# Side-chain requirements of a minibinder against a class B acid phosphatase

The target is the class B acid phosphatase of *Haemophilus influenzae*.

Target sequence: GKTEPYTQSGTNAREMLQEQAIHWISVDQIKQSLEGKAPINVSFDIDDTVMLFSSPCFYHGQQKFSPGKHDYLKNQDFWNEVNAGCDKYSIPKQIAIDLINMHQARGDQVYFFTGRTAGKVDGVTPILEKTFNIKNMHPVEFMGSRERTTKYNKTPAIISHKVSIHYGDSDDDVLAAKEAGVRGIRLMRAANSTYQPMPTLGGYGEEVLINSSY

Starting minibinder sequence: SLEELFVEAEKLIRELFKKGLITESAFKAYMNWVKIMKEAPKDFTEKEIEFSLREFLEILRRKM

In silico complex, binder last:
Amino acid sequence: GKTEPYTQSGTNAREMLQEQAIHWISVDQIKQSLEGKAPINVSFDIDDTVMLFSSPCFYHGQQKFSPGKHDYLKNQDFWNEVNAGCDKYSIPKQIAIDLINMHQARGDQVYFFTGRTAGKVDGVTPILEKTFNIKNMHPVEFMGSRERTTKYNKTPAIISHKVSIHYGDSDDDVLAAKEAGVRGIRLMRAANSTYQPMPTLGGYGEEVLINSSY
Amino acid sequence: SLEELFVEAEKLIRELFKKGLITESAFKAYMNWVKIMKEAPKDFTEKEIEFSLREFLEILRRKM
């Protein structure tokens, strides 16, 4: 919902203790777990992982292509429009900036795998490169346009790029990492996200990044 | 008005940074986003821009 335990005034320790099965982890703890190791490959989902899902682009797309409904997410014309550069209006998440900076300081390679359908042009890749100052940028991979060959659609990309850690907000991100046999770390979905239902944090025993809603 | 929302957003971003509640990297990213959104009337209606600014303000207030 809109209430994150550590971003919400008045949240008490009892409420947080009811989620104590959750394996909370910080950016510093991730850094420490990698200290002294060779550079690795890491991958990120985009929407609600490194960029907030609530943006003028998605609001506009909904109003234009399926007012009051979610059918626009299955409309190719929407994806042709939104992927052509609209992401400049998306709000980057503070936690994603910090996390990507930490990885790049280690010499790690950063990949982006999204459930979005590909558009006629890829305006997403250059915006992410500029926004997060990505070194050696790899093109965004759009799983929504690929034939599904595994239970979770990001699994082949995780395997083929030899990713060691996959970051995402959705159950599918966590489960794709598990299916691929690699470390999956969940970022919390923003409280104002219109993408429902909200995932249950720690529901698959996954590590959850602390303070990662924004 | 949109102008008032932009002024409030910039004020809150600066306040959060002064209080150490966001990093310098986040401060720069958020100020840049506000700058970009001021050019958004070329692509969006005033209502669409206002909705997005109000969501952003809510995010900033939650960080306080």

All structures and binding outcomes here are computed, reflecting a model's assessment of the interface rather than measurement.

## The start of helix 2 and the middle of helix 3

The first variant has threonine in place of Ala26 in the binder's helix 2, and the predicted effect on binding is positive. Both side chains rest against target Gln94, but threonine adds a methyl and a hydroxyl, which may fit this polar neighbour more closely. Elsewhere, binder Trp33 gains contact with target Pro92, while binder Ile22 leaves Gln94. This variant becomes the incumbent, the best design so far, on which further mutations are made.

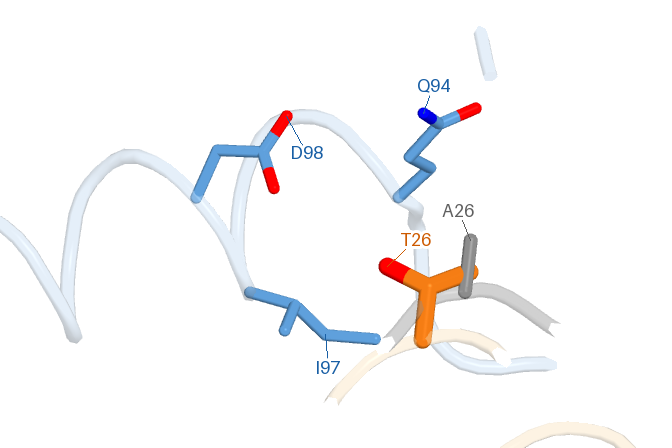
Threonine (orange) in place of binder Ala26 (gray), with target Gln94, Ile97 and Asp98 in blue. Throughout, dashed lines are the polar contacts of just the one model drawn; the text follows the consensus of the predictions, so the two can differ.

With glutamine in place of Glu55 in helix 3, we would expect binding on par with the incumbent's. The glutamate hydrogen-bonds to target Ser54 and Asn192, and the amide keeps both partners, suggesting that hydrogen bonding here does not require a negative charge. The incumbent stands.

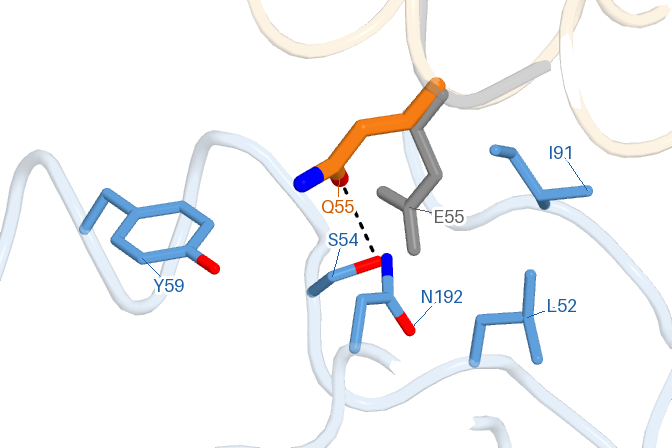
Glutamine in place of binder Glu55, among target Leu52, Ser54, Ile91 and Asn192.

One would expect the variant with tryptophan in place of Ser25, in helix 2, to bind far more weakly than the incumbent. The serine's hydrogen bond to target Asn101 disappears, and the indole lies instead against target Ile97, Phe132 and Asn133. Binder Glu55 also loses its bond to target Asn192, so the large ring may disturb the fit well beyond its own site. Serine is retained.

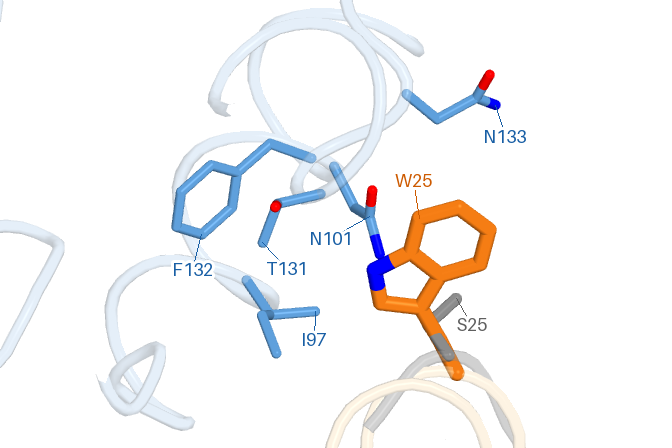
Tryptophan in place of binder Ser25, with target Ile97, Asn101, Phe132 and Asn133.

## Around target Tyr89 and His60

The next variant combines valine in place of Trp33, valine in place of Phe44, histidine in place of Glu48 and tyrosine in place of Lys63, with a slightly negative predicted effect on binding. In helix 2, Val33 still meets target Ile91 and Pro92 but cannot supply the indole's hydrogen bond to the backbone of target Tyr89. In the following loop, Val44 keeps target Pro56, His60 and Tyr89 but no longer reaches Cys57.

In helix 3, His48 lies against target Pro56, Tyr59 and His60 without the glutamate's bond to His60, and Tyr63 leaves target Gln94 for Pro5 and Tyr214. Lost hydrogen bonds plausibly contribute, although the cost cannot be assigned to any one mutation. None is kept.

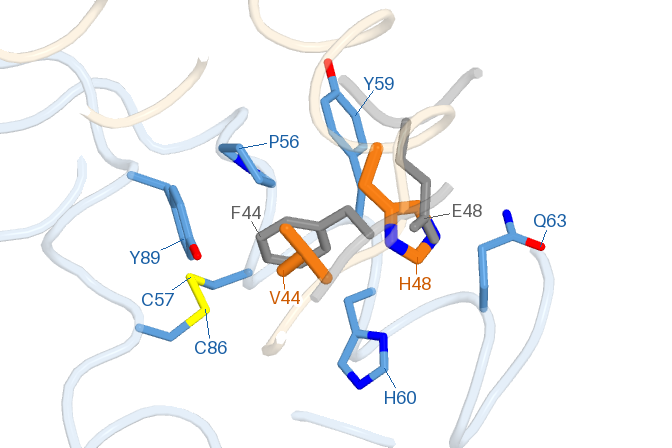
Valine in place of binder Phe44 and histidine in place of Glu48, with target Pro56, Cys57, Tyr59, His60 and Tyr89.

For serine in place of Asp43, at the end of helix 2, we would expect binding to match the incumbent's. The aspartate hydrogen-bonds to target Tyr89, whereas the shorter serine only grazes Tyr89 and His60. That bond appears dispensable, or is offset by a new one between binder Ser52 and the backbone of target Ser54. Asp43 stays.

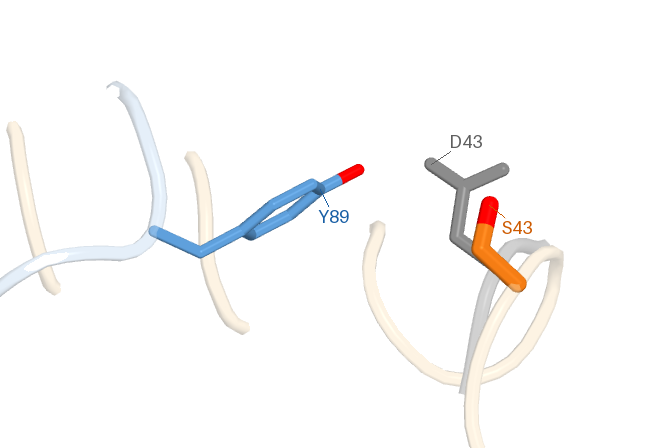
Serine in place of binder Asp43, beside target Tyr89.

## The Gln94 site and the supporting helices

With leucine in place of Thr26, one would expect much weaker binding than the incumbent's. Leucine still touches target Gln94, but binder Ser25 loses its bond to target Asn101, binder Trp33 leaves target Pro92, and binder Glu55 loses its bond to target Ser54. The site seems to have room for threonine, while a longer, wholly nonpolar side chain may displace the helix. Threonine remains.

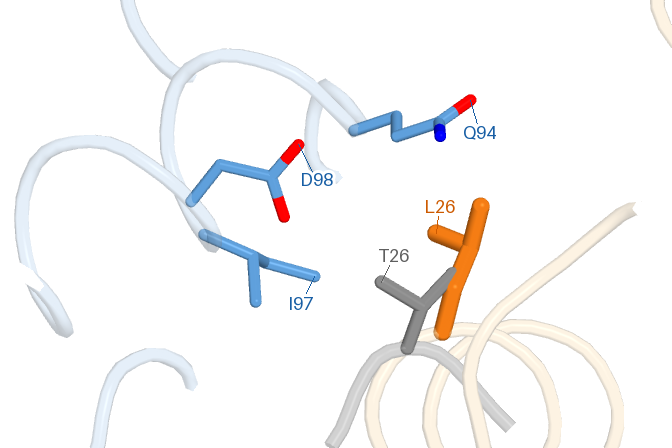
Leucine in place of binder Thr26, with target Gln94, Ile97 and Asp98.

Lysine in place of Leu5, tyrosine in place of Phe17, lysine in place of Leu21 and glycine in place of Ser52 together have a neutral predicted effect. Binder positions 5 and 17, in helix 1, make no lasting target contact before or after, and loop position 21 only skims target Gln94. In helix 3, glycine gives up most of the serine's contact with target Pro56. The mutations are largely peripheral, which may explain the result, and the incumbent is unchanged.

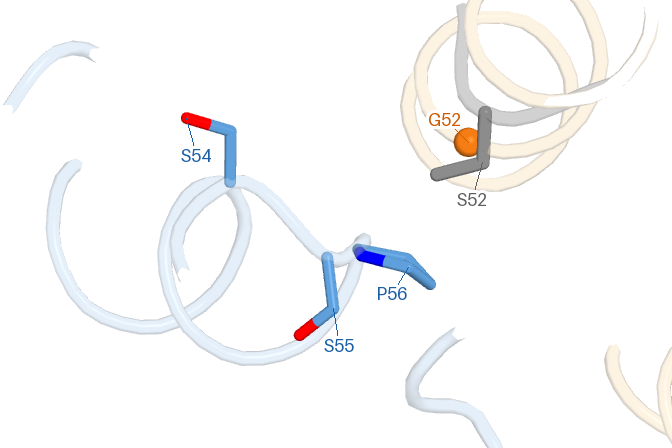
Glycine in place of binder Ser52, near target Ser54, Ser55 and Pro56.

For proline in place of Glu46, we would expect binding level with the incumbent's. Neither residue engages the target steadily. Proline usually disrupts helices, but this position lies at the beginning of helix 3, where its missing amide hydrogen probably matters little. The mutation is not adopted.

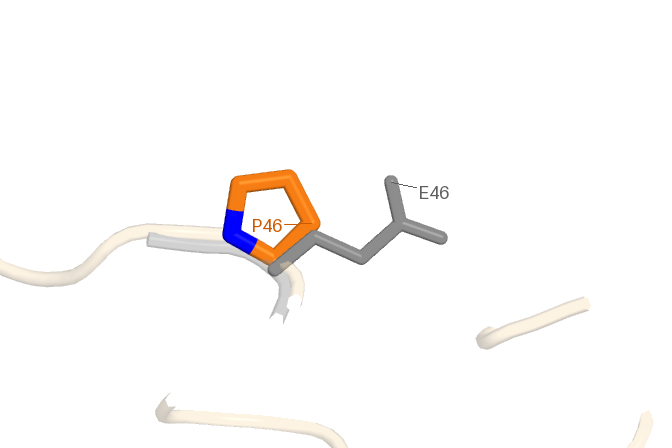
Proline in place of binder Glu46, with no target residue near enough to be drawn.

## Helix 3 and the Tyr214 region

One would expect the variant with glutamine in place of Arg62 to bind about as tightly as the incumbent. Near the end of helix 3, the arginine only brushes target Tyr214, and glutamine is similarly marginal against target Gln8 and Tyr214. The positive charge thus seems to contribute little. Arg62 is carried forward.

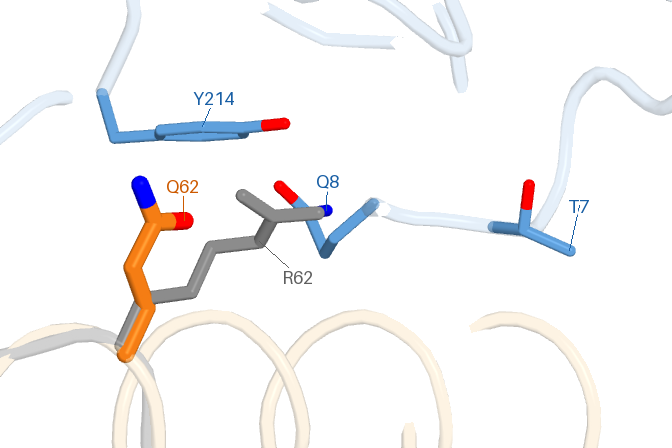
Glutamine in place of binder Arg62, with target Thr7, Gln8 and Tyr214.

Serine in place of Asp43, glutamine in place of Phe56, phenylalanine in place of Ile59 and tyrosine in place of Arg62 have a neutral combined effect on predicted binding. Binder Ser43 again gives up the bond to target Tyr89. Where binder Phe56 simply rested on target Ile91, glutamine hydrogen-bonds to the target backbone at Ser54, Tyr89 and Ile91. Binder Phe59 keeps target Tyr214 and adds Leu52, Ile91, Lys93 and Ala190, while binder Tyr62 lies along target Ala190 to Asn192 and bonds through its backbone to target Ser9, Gly10 and Tyr214.

A broader interface is therefore not necessarily a better one. The cost of burying polar groups, or the loss of the bonds from binder Ser25 to target Asn101 and binder Glu55 to target Ser54, may cancel the gains. The incumbent stands.

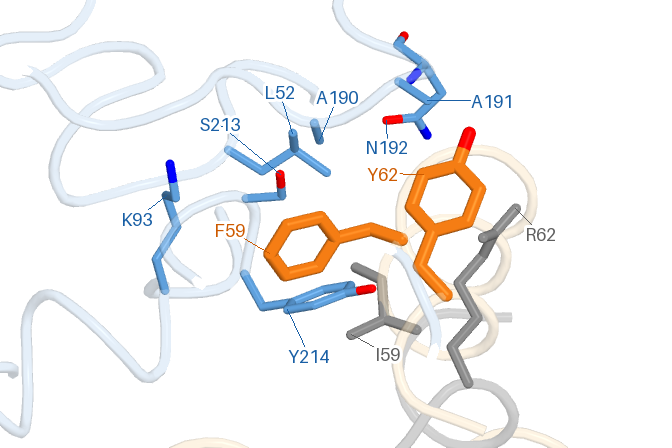
Phenylalanine in place of binder Ile59 and tyrosine in place of Arg62, with target Leu52, Lys93, Ala190, Asn192 and Tyr214.

With tyrosine in place of Arg61 in helix 3, we would expect stronger binding than the incumbent's. Neither side chain holds a persistent contact with the target, and the rest of the interface is unchanged, so the contacts do not explain the gain. This variant becomes the incumbent.

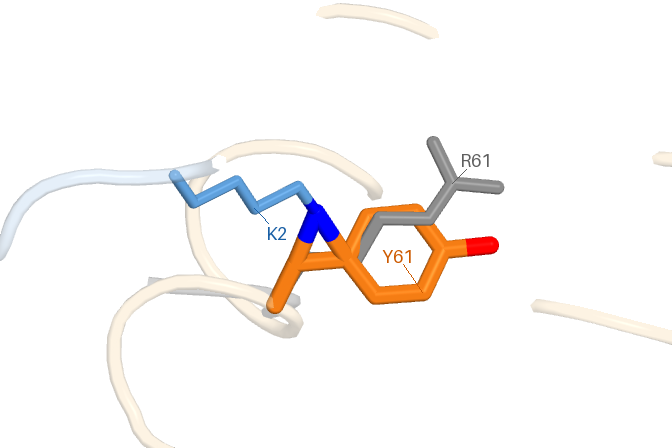
Tyrosine in place of binder Arg61, with target Lys2.

## The surface from target Pro92 to Asp98

One would expect a variant with glutamate in place of Lys28, tryptophan in place of Tyr30, tyrosine in place of Phe51 and methionine in place of Phe56 to bind slightly more tightly than the incumbent. In helix 2, Tyr30 only grazed target Pro92 and Gln94, whereas tryptophan settles against both and hydrogen-bonds to the Pro92 backbone. An indole suits such a site, offering a flat face together with a donor for a backbone carbonyl.

Binder position 28 remains off the interface, while positions 51 and 56 keep their respective target partners, Tyr59 and Ile91. Trp30 shows the clearest change in contacts, but its contribution is not isolated. All four mutations pass into the new incumbent.

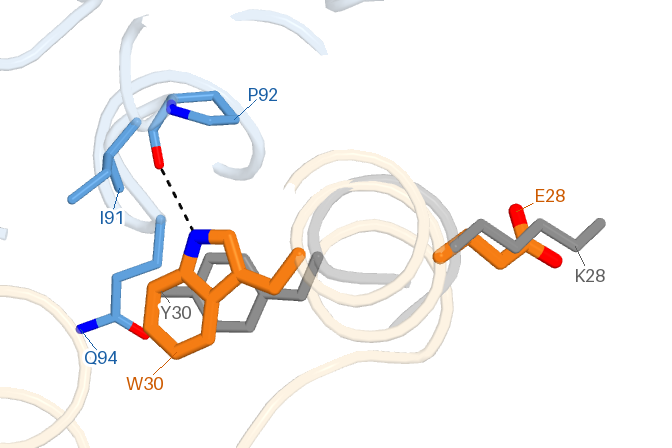
Tryptophan in place of binder Tyr30 and glutamate in place of Lys28, with target Ile91, Pro92 and Gln94.

Phenylalanine in place of Thr26, leucine in place of Ala29, and histidine in place of both Ile59 and Lys63 have a strongly negative predicted effect. Binder Phe26 stays on target Gln94 and binder Leu29 closes on target Pro92, but binder Trp30 loses its hold on that proline, and binder Ser25 its bond to target Asn101. Both histidines meet target Tyr214, with His63 giving up the lysine's bond to Gln94. Crowding along helix 2 would agree with the result for leucine at position 26, though the other mutations may share the cost. The set is discarded.

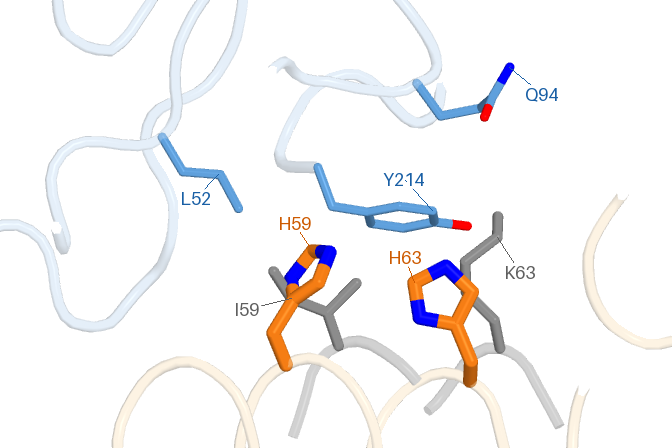
Histidines in place of binder Ile59 and Lys63, with target Leu52, Gln94 and Tyr214.

For serine in place of Thr23, in the loop before helix 2, we would expect binding comparable to the incumbent's. Either residue makes only glancing contact with target Asp98, so the methyl group seems unimportant. Binder Lys63 loses its hydrogen bond to target Gln94 without evident penalty. Thr23 stays.

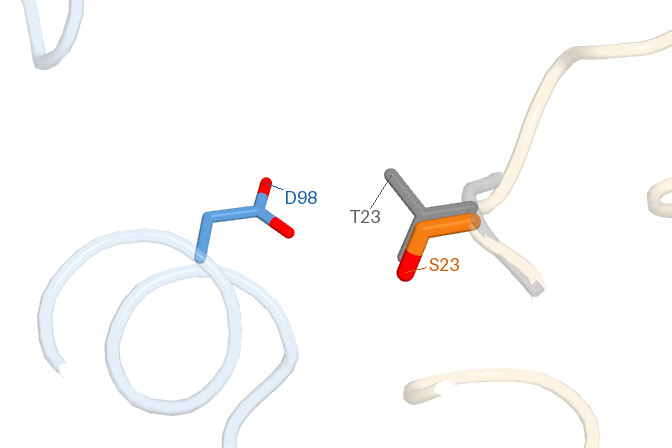
Serine in place of binder Thr23, near target Asp98.

## The Pro56 and Tyr89 patch and the helix 3 flank

With tyrosine in place of Thr23, phenylalanine in place of Met37, histidine in place of Arg62 and threonine in place of Lys63, one would expect far weaker binding than the incumbent's. In helix 2, Phe37 keeps the methionine's target partners, Pro56 and Tyr89. Binder Tyr23 now engages target Gln94 and Asp98, binder His62 meets target Ala191, and binder Thr63 exchanges Gln94 for target Tyr214.

The binder as a whole moves, and its Ser25 and Trp30 lose their bonds to target Asn101 and Pro92. This displacement may underlie the decline, but it cannot be traced to one mutation. The incumbent is retained.

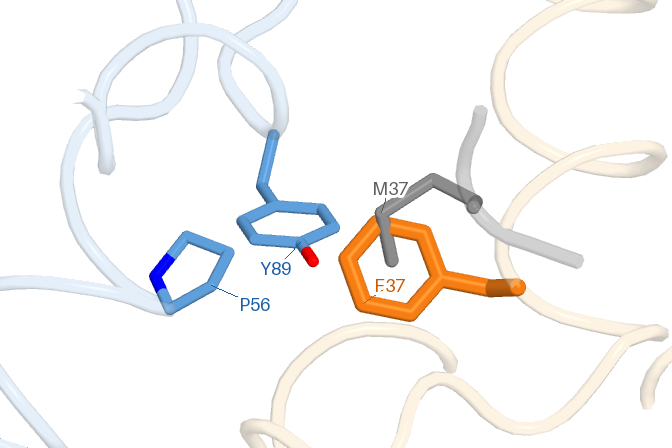
Phenylalanine in place of binder Met37, with target Pro56 and Tyr89.

Lysine in place of Ser25, phenylalanine in place of Asp43, leucine in place of Glu48 and methionine in place of Ile59 have a negative effect on modelled binding. Binder Lys25 touches target Asn101 without bonding to it. Binder Phe43 trades a hydrogen bond to target Tyr89 for contact with His60, and binder Leu48 trades one to target His60 for Pro56 and Tyr59. Binder Met59 keeps target Tyr214 and adds Ile91. The new packing apparently fails to repay the combined loss of polar pairings, and none of the mutations is kept.

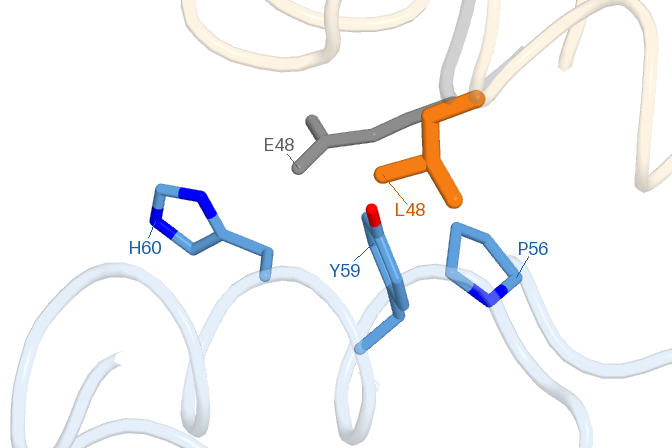
Leucine in place of binder Glu48, with target Pro56, Tyr59 and His60.

For isoleucine in place of Trp33, leucine in place of Ile36, aspartate in place of Met37 and tryptophan in place of Phe44, we would expect binding much weaker than the incumbent's. Binder Ile33 retains hydrophobic contact but loses the bond to the target Tyr89 backbone. Binder Leu36 still meets target Lys88 and Tyr89, and binder Trp44 adds target Cys86 to the phenylalanine's partners.

Binder Asp37, however, leaves target Pro56 and scarcely reaches Tyr89. A carboxylate is costly to desolvate beside these rings and is a plausible culprit, although it is not tested alone. The incumbent stands.

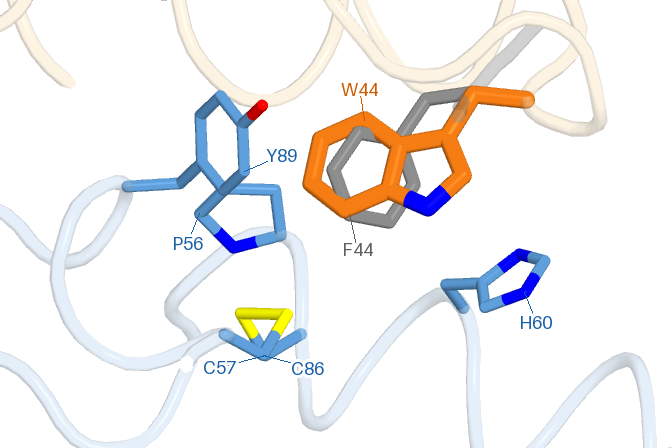
Tryptophan in place of binder Phe44, with target Pro56, Cys57, His60, Cys86 and Tyr89.

One would expect phenylalanine in place of Ile59, on its own, to leave binding far weaker than the incumbent's. Like isoleucine, the ring rests on target Tyr214, but binder Trp30 and Trp33 both lose their packing against target Pro92, and binder Glu58 approaches the like-charged target Glu4. The rigid ring may lever the binder out of position. The same mutation belonged to a neutral variant containing Gln56 and Tyr62, so its cost probably depends on the surrounding binder residues. Ile59 is kept.

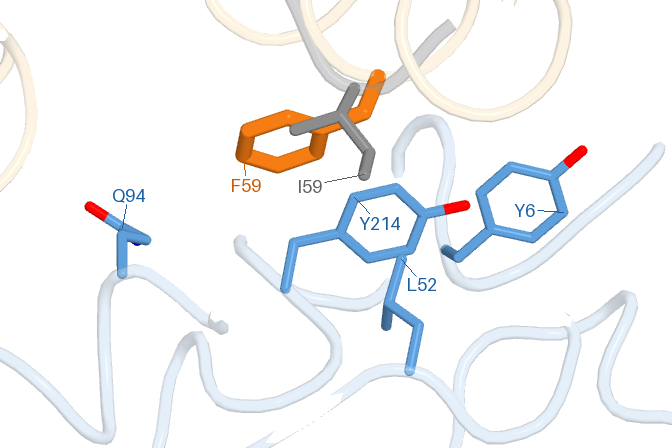
Phenylalanine in place of binder Ile59, with target Tyr6, Leu52, Gln94 and Tyr214.

## The interface as a whole

The best design carries Thr26, Glu28, Trp30, Tyr51, Met56 and Tyr61. It is predicted to bind far better than the starting design, and its interface is modelled with confidence.

Final sequence: SLEELFVEAEKLIRELFKKGLITESTFEAWMNWVKIMKEAPKDFTEKEIEYSLREMLEILYRKM

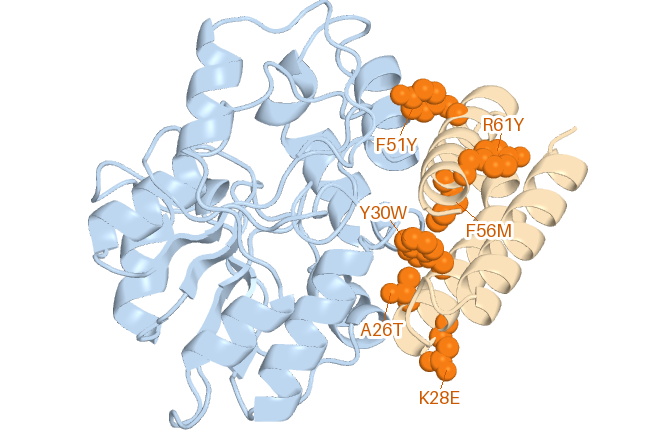
The final complex, with the target in pale blue, the binder in pale orange and the side chains that differ from the start as orange spheres.

The predictions favor a hydrophobic centre over target Pro56, Tyr89, Ile91 and Pro92. Binder Trp30 and Trp33 combine ring packing with hydrogen bonds to the target backbone, and the nonpolar Ile36, Met37, Ala40, Phe44 and Met56 complete the binder's surface there. Along helix 3, an aromatic residue at position 51 meets target Tyr59, and isoleucine at 59 suits target Tyr214. Tyrosine at binder position 61 is also favored, for reasons the contacts do not reveal.

Around this centre, they favor small polar side chains at binder positions 25 and 26, facing target Asn101 and Gln94, and hydrogen-bonding ones at 48 and 55, facing target His60 and Ser54. Glutamine serves as well as glutamate at 55, and the binder tolerates serine at 23 or 43 and glutamine at 62.

They disfavor bulky residues at binder positions 25 and 26, and phenylalanine alone at 59. On the less certain evidence of combined mutations, they also argue against a charge at 37 and against removing several peripheral hydrogen bonds at once. Above all, the predictions favor keeping helix 2 seated against target Pro92 and Asn101 over adding contacts that dislodge it.